# Side-chain replacements in a minibinder against a Cytophagia NUDIX hydrolase

Target NUDIX hydrolase: MQSEEILQKFGNKLRVRVCGICIQDDKVLLVNLRHVTRTGDLWCPPGGGMQVGETAPETLIREFEEETGLKIEVGEFMFVNEFTGNSLHAVELFFRVTILGGVLRKGYDPELAQQVLEDVAFLSFEEIHRFQQEELHNLFRYCSSLDELLAIRGYYQLKI

Starting 63-residue minibinder: MSEKEKIILAIAEELLKDKDKTDDPEAIYRYYNDLKKGKKVSTDDLSKESRFILSQAIALYLH

Backbone model:
């Protein structure tokens, strides 16, 4: 399948995602997509695309276990973030989540466990501020501190 | 090439067509070709805007 065909299919595709905001010891749980980008760091809240027949909380529970190994409780809804431009169109629902259990890991191999540790971390805002905007999920354009993050409510959009 | 890489290539190709947002079509073309060949790629030659767009495409569509 050539890139031109993918552009035709991809450019008209609306995507709905769900993301979880998980805080521990004043740090935000983020996953690093560096293995997907092949270009460098990209820190994002855990989450993913909703599937037909799966509610937003069900999506979050599944995605968190897949990406972090953690079992979570889905708490209050926070905000909607809509991103448009360059044939991209995504709507994201953000929820607070709390950890019920589980261990940060990805499989049984020690090398895989090390790889999981490199892909998931709790970061403080001091650490987050060291990254460039292209190394962070766009939600960090709406907040520069933990207090600001936890106060985000309503509907936001970023058009490029 | 994986489905994820195909989506990134599609976005890179879209950026090549948008002269107002791209500072160097040659840099995007190199990124495109390197990714297509399965090589480790760098965005150092791309504008901050292009790097941001590519990163958000990954965050929103591949994650």
């Amino acid at each position: 399948m050539q890139s031109e065909e993918i552009l035709q299919k991809f450019g008209n595709k609306l995507r709905v995602r769900v993301c979880g905001i998980c805080i521990q010891d004043d740090k935000v749980l983020l996953v690093n997509l560096r293995h997907v980008t092949r270009t460098g760091d990209l820190w994002c809240p855990p989450g993913g695309g909703m599937q037909v027949g799966e509610t937003a909380p069900e999506t979050l529970i599944r995605e968190f276990e897949e990406e972090t190994g953690l079992k979570i409780e889905v708490g209050e809804f926070m905000f909607v973030n809509e991103f448009t431009g360059n044939s991209l169109h995504a709507v994201e629902l953000f929820f607070r989540v709390t950890i019920l259990g589980g261990v940060l890991r990805k499989g049984y191999d020690p090398e895989l466990a090390q790889q999981v540790l490199e892909d998931v971390a709790f970061l403080s805002f001091e650490e987050i501020h060291r990254f460039q905007q292209e190394e962070l999920h766009n939600l960090f354009r709406y907040c520069s501190s933990l207090d600001e993050l936890l106060a985000i409510r309503g509907y936001y959009q970023l058009k490029i | 090439m994986s489905e994820k890489e195909k989506i990134i290539l599609a976005i890179a190709e879209e950026l090549l067509k948008d002269k107002d947002k791209t500072d160097d079509p040659e840099a995007i073309y190199r990124y495109y070709n390197d990714l297509k060949k399965g090589k480790k790629v760098s965005t150092d030659d791309l504008s901050k805007e292009s790097r941001f767009i590519l990163s958000q495409a990954i965050a929103l569509y591949l994650h």

Binder helix 1 lay against the target's N-terminal helix (I6, L7, F10). Binder helix 3 ran from target E134 and N138 across a sheet bearing R15, R17 and F83, ending near target E67. Helix 2 was largely peripheral.

Binding was evaluated in silico, with structures and outcomes alike computed rather than measured. Each mutant was made from, and compared with, the best design so far (the template). Residues belong to the binder unless marked as the target's.

## 1. F52I and Q56N

In helix 3, F52 rested against target Q133, E134, N138, R141 and L158, while Q56 hydrogen-bonded to target L136 and N138. This pair weakened predicted affinity. No reliable pose emerged, so any loss of reach by the shorter side chains remained conjecture.

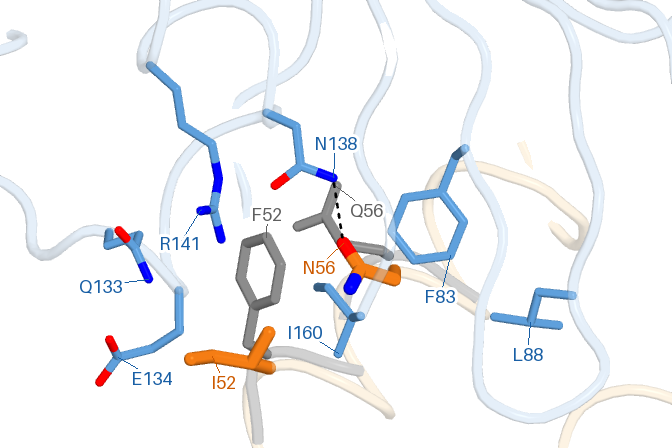
F52I and Q56N near target F83, E134 and N138, with old side chains gray, new ones orange and target residues blue. In every panel, a dashed line is a polar contact in that particular model; some don't hold up in repeat predictions, and the text doesn't count them.

## 2. E14I and Q56Y

E14, in helix 1, touched target L7, and Q56 bonded to the backbone of target L136 and N138. Modelled affinity diminished versus the template. The mutant could not be placed with confidence; tyrosine may have been too bulky for glutamine's site.

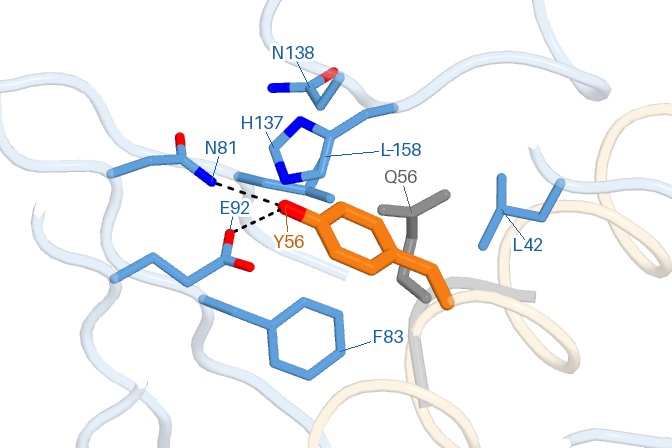
Q56Y among target F83, H137 and N138.

## 3. K6I, Y32W, I53L and H63P

K6 touched target I6, Y32 had no stable partner, and I53 met target N86 and I160. Terminal H63 hydrogen-bonded to target R17, G47 and E67. Following these replacements, predicted binding was reduced. The new I6 reached target F10, but L53 made only glancing contacts and P63 lacked histidine's side-chain bonds, either of which could have contributed.

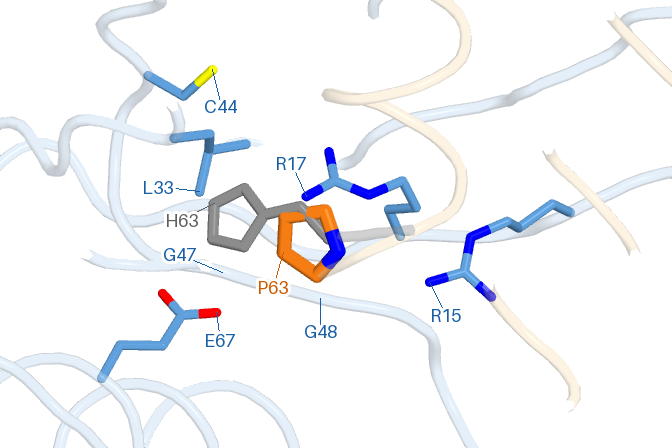
H63P near target R15, R17 and E67.

## 4. E14V and L35E

E14 lay against target L7, and L35, in helix 2, grazed target R38. In our computational screen, this mutant was predicted to bind more weakly. V14 still touched target L7, E35 found no lasting partner, and E5 lost its salt bridge to target R38. The contacts offered no clear cause.

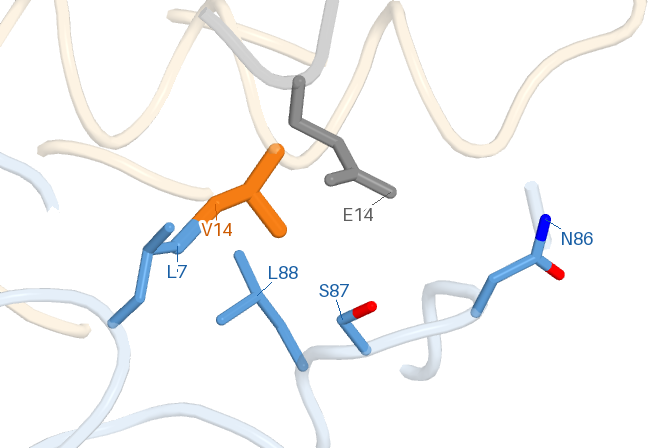
E14V beside target L7, N86 and S87.

## 5. Y32R and Y61D

Y32 lay outside the interface, whereas Y61, late in helix 3, contacted target F10, R15 and L88 and bonded to the backbone of target K13 and H89. The replacements lowered computed affinity. R32 remained unengaged, and D61 formed a salt bridge with target R15, which probably could not compensate for the ring's lost packing.

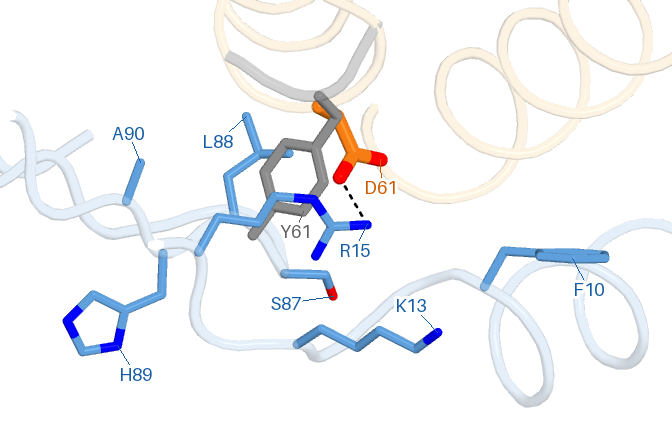
Y61D among target F10, R15 and L88.

## 6. K6Q and I7L

In helix 1, K6 and I7 touched target I6 and F10, respectively. Predicted affinity stayed about level with the template, which was kept. Both contacts survived, and E3 gained a salt bridge to target K9. These positions apparently tolerated side chains of similar size.

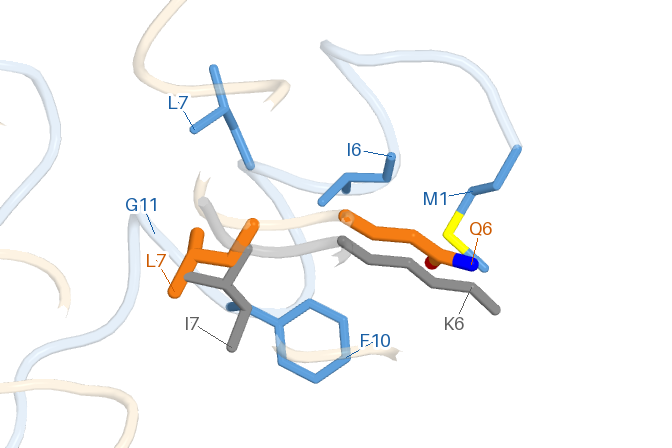
K6Q and I7L facing target I6 and F10.

## 7. E5L and L35I

E5 formed a salt bridge with target R38, which L35 brushed. Following the two replacements, modelled binding was greatly reduced, and no dependable pose was obtained. Removing the charge pair or placing a β-branched residue in helix 2 might have been responsible.

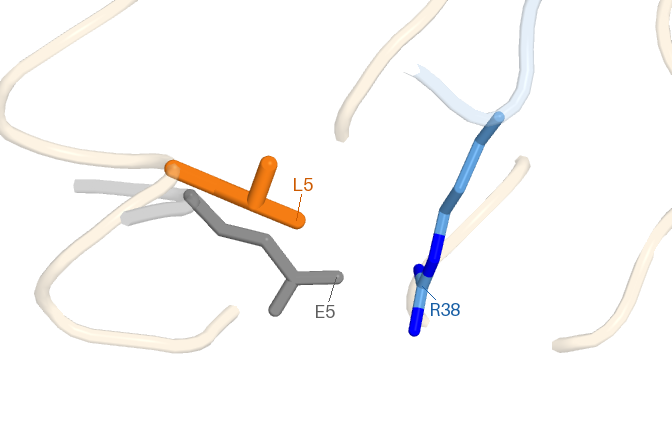
E5L near target R38, with the mutant superimposed on the template's pose.

## 8. K6Q, I11V, L60I and Y61F

K6 and I11 touched target I6 and L88, respectively. L60 lay on target R17, F83, A90 and E92, and Y61 on target F10, R15 and L88. The combination was predicted to strengthen binding and became the template.

The pose shifted. Q6 reached target M1 and F10, V11 made little contact, and I60 added a backbone hydrogen bond to target R17. F61 gave up tyrosine's hydrogen bonds but settled against target F83, H89 and A90. A nonpolar ring may have suited this patch of sheet, although no replacement was tested alone. The E5 salt bridge disappeared, suggesting that it was dispensable.

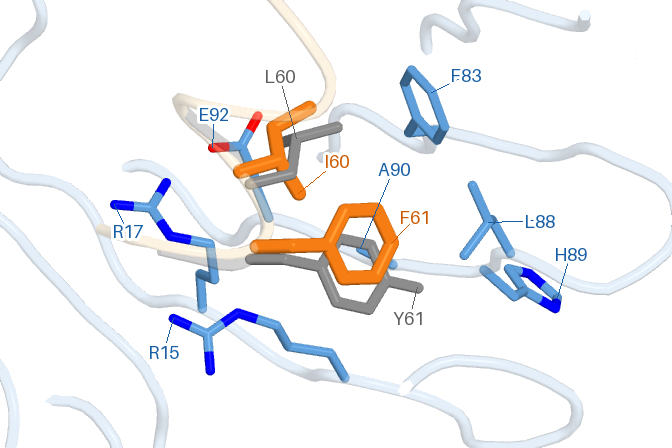
L60I and Y61F against target R15, R17, F83 and L88.

## 9. E49L, I60M, L62V and H63F

E49 paired with target R141, I60 touched target R17, F83 and E92, L62 lacked a stable contact, and H63 bonded to target R17, G47 and E67. This set sharply weakened predicted affinity. L49 lost the salt bridge, M60 left target R17, and V62 grazed target V36. F63 met target V31, L33 and C44 without side-chain hydrogen bonds. Hydrophobic contact seemed a poor substitute for the polar pairings.

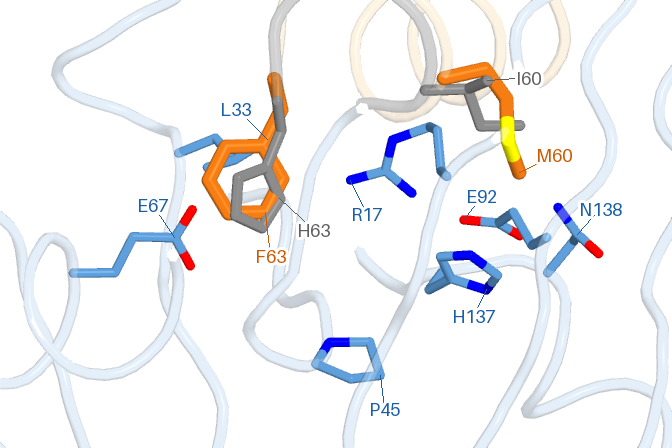
I60M and H63F near target R17, L33, E67 and E92.

## 10. K4E and Q56D

K4 bonded to the backbone of target H35, and Q56 to that of target L136 and N138. Computed affinity fell far below the template's. E4 touched target V36 and D56 gained a salt bridge to target R141, but those backbone bonds vanished. Aspartate, shorter than glutamine and lacking its donor group, probably could not reproduce the bonding of Q56.

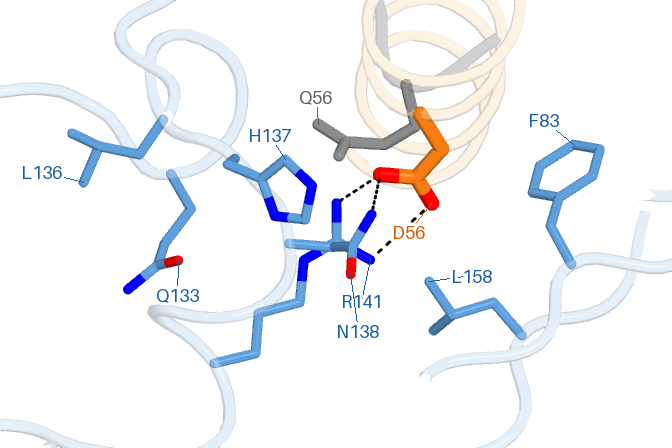
Q56D beside target L136, N138 and R141.

## 11. A10L and T22V

A10, in helix 1, touched target L88, while loop residue T22 had no persistent contact. Following these replacements, predicted binding was enhanced, and both were carried forward. L10 spanned target I6, L7 and L88, whereas V22 stayed off the interface. Leucine plausibly filled a hydrophobic gap, though an indirect contribution from V22 was not excluded.

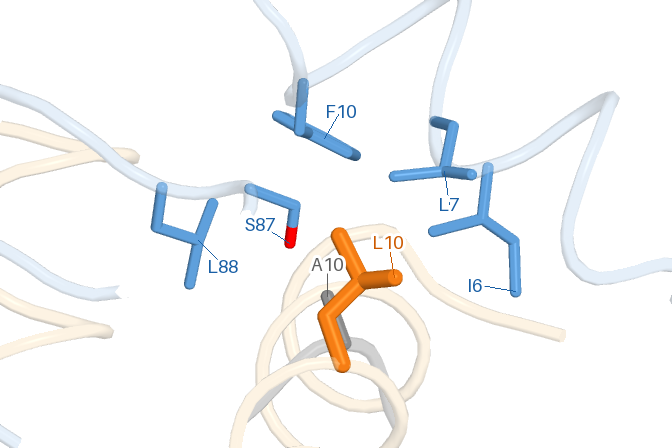
A10L among target I6, L7 and L88.

## 12. E49M and F61H

E49 paired with target R141, and F61 contacted target R15, F83, L88, H89 and A90. In our screen, this mutant was predicted to bind more weakly. M49 disengaged, and H61 kept only target F83 and L88. Either the lost charge or the smaller, more polar ring could have mattered.

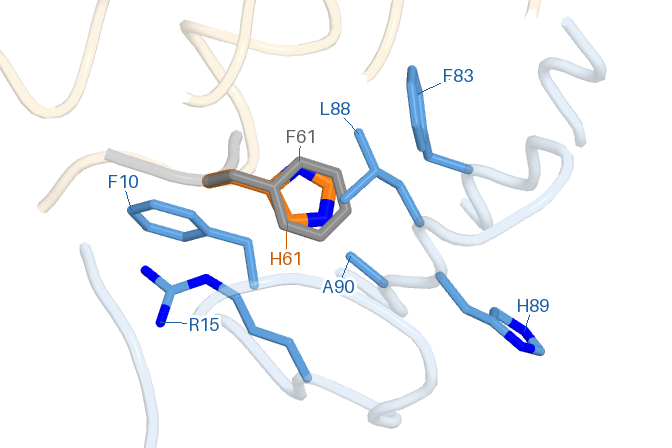
F61H near target R15, F83 and L88.

## 13. R51K and F61I

R51 formed a salt bridge with target E134 while lying close to the like-charged target R38; F61 covered the sheet around target F83. The pair lowered expected affinity. K51 touched target E134 without the bridge, and I61 met target F10 but lost F83, H89 and A90. A branched side chain probably covered this surface less well than a flat ring.

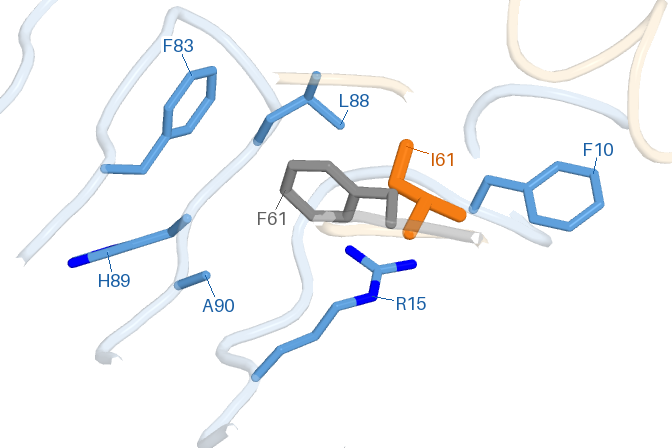
F61I near target F10, F83 and A90.

## 14. S55D and H63P

S55 bonded to the backbone of target E134, and H63 to target R17, G47 and E67. Modelled affinity diminished greatly versus the template. D55 instead engaged target T37 and T39, while P63 only skimmed target F10 and R15. Repulsion between D55 and target E134 may have compounded the loss of histidine's bonds.

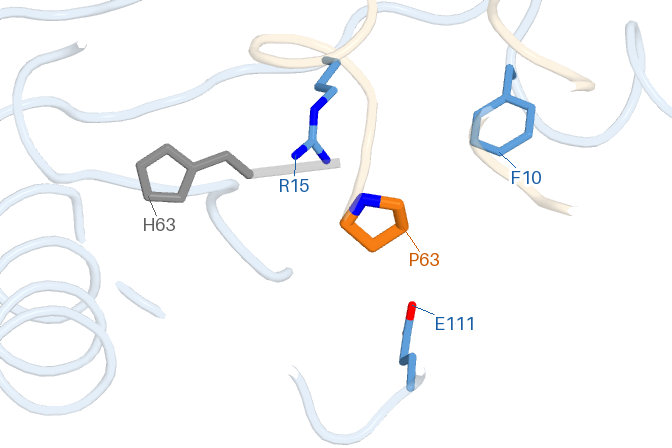
H63P near target F10 and R15, with the template superimposed on the mutant's pose.

## 15. I7V and L62Q

I7 and L62 converged on target F10 from helices 1 and 3. Following their replacement, predicted binding was greatly reduced. V7 kept that contact, Q62 met target L33 instead, and the pose shifted, separating L10 from target L88. A smaller and a more polar side chain may together have loosened this hydrophobic cluster.

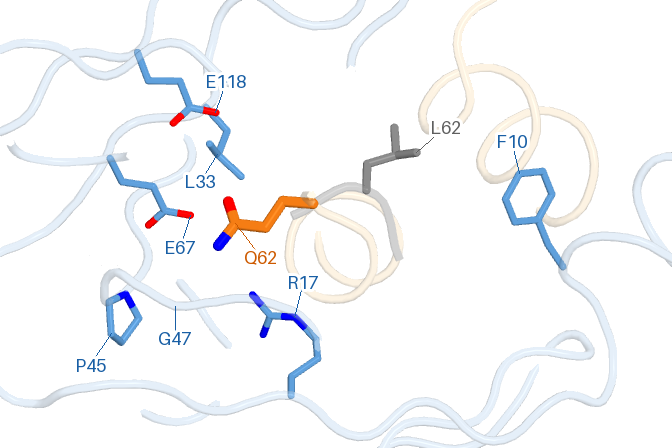
L62Q near target F10 and L33.

## 16. F52M and A57V

F52 lay against target Q133, E134, N138, R141 and L158, and A57 against target F83. The screen predicted much weaker binding. V57 added target L88, but M52 retained only target E134. The E49 salt bridge and a Q56 bond to target N138 also disappeared, suggesting that the ring had steadied its neighbors or that valine disturbed them.

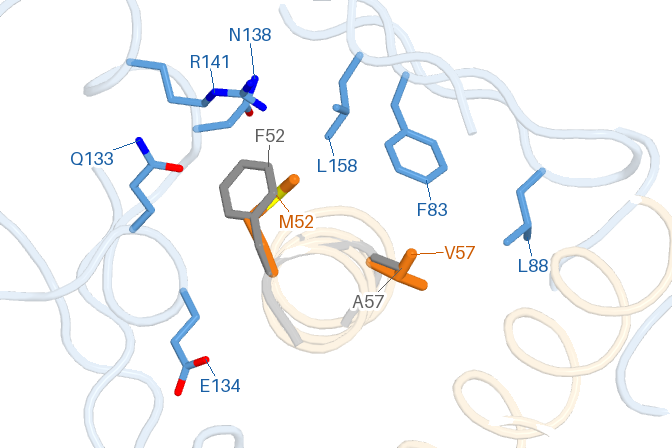
F52M and A57V near target F83, L88, E134 and R141.

## 17. E14D and A59I

E14 by now hydrogen-bonded to target loop residues N86 and S87, and A59, in helix 3, touched target L42. These replacements improved predicted affinity and were kept. D14 preserved the bonds to the loop's backbone and added target I160, while I59 reached target L33, L42, C44 and H137. Isoleucine likely filled spare space, although its effect was not separated from that of D14.

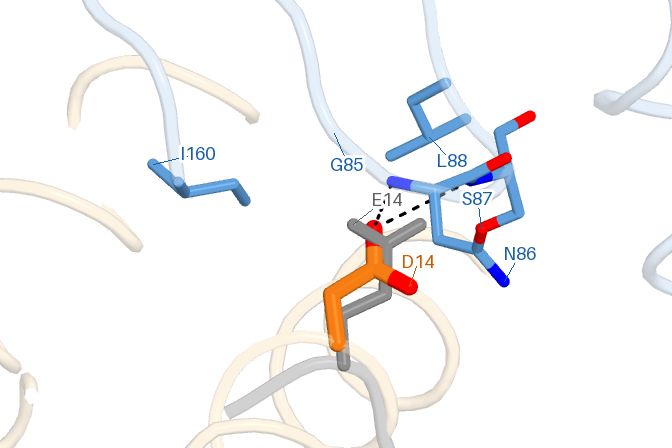
E14D beside target G85, N86, S87 and I160.

## Final design and the target's preferences

Mutant 17 was the best design overall, with a confidently modelled interface and far better predicted binding than the start. It carried K6Q, A10L, I11V, E14D, T22V, A59I, L60I and Y61F.

Final sequence: MSEKEQIILLVAEDLLKDKDKVDDPEAIYRYYNDLKKGKKVSTDDLSKESRFILSQAIIIFLH

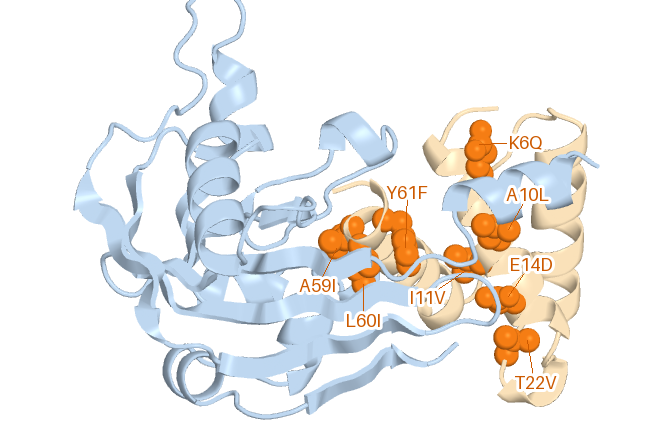
The final complex, with the target pale blue, the binder pale orange and side chains differing from the start as orange spheres.

Because replacements always came in groups, preferences at single positions remained inferences. The predictions favored an interface carried mainly by helix 3, with phenylalanine at 52 near target N138 and L158, phenylalanine at 61 over target F83 and L88, and isoleucines at 59 and 60. Polar anchors accompanied this packing: S55 and Q56 bonded to the target backbone, H63 engaged target R17 and E67, and E49 and R51 paired with target R141 and E134. On helix 1, the predictions favored large aliphatic residues at 7 and 10 against the target's N-terminal helix, and a carboxylate at 14 for target N86 and S87.

They disfavored mutants that replaced Q56 or H63, removed the six-membered ring at 52 or 61, made 14 or 49 hydrophobic, or thinned the nonpolar cluster around target F10. Added hydrophobic bulk fared best where alanine had apparently left room, at 10 and 59, but the mutant enlarging A57 did not share that benefit.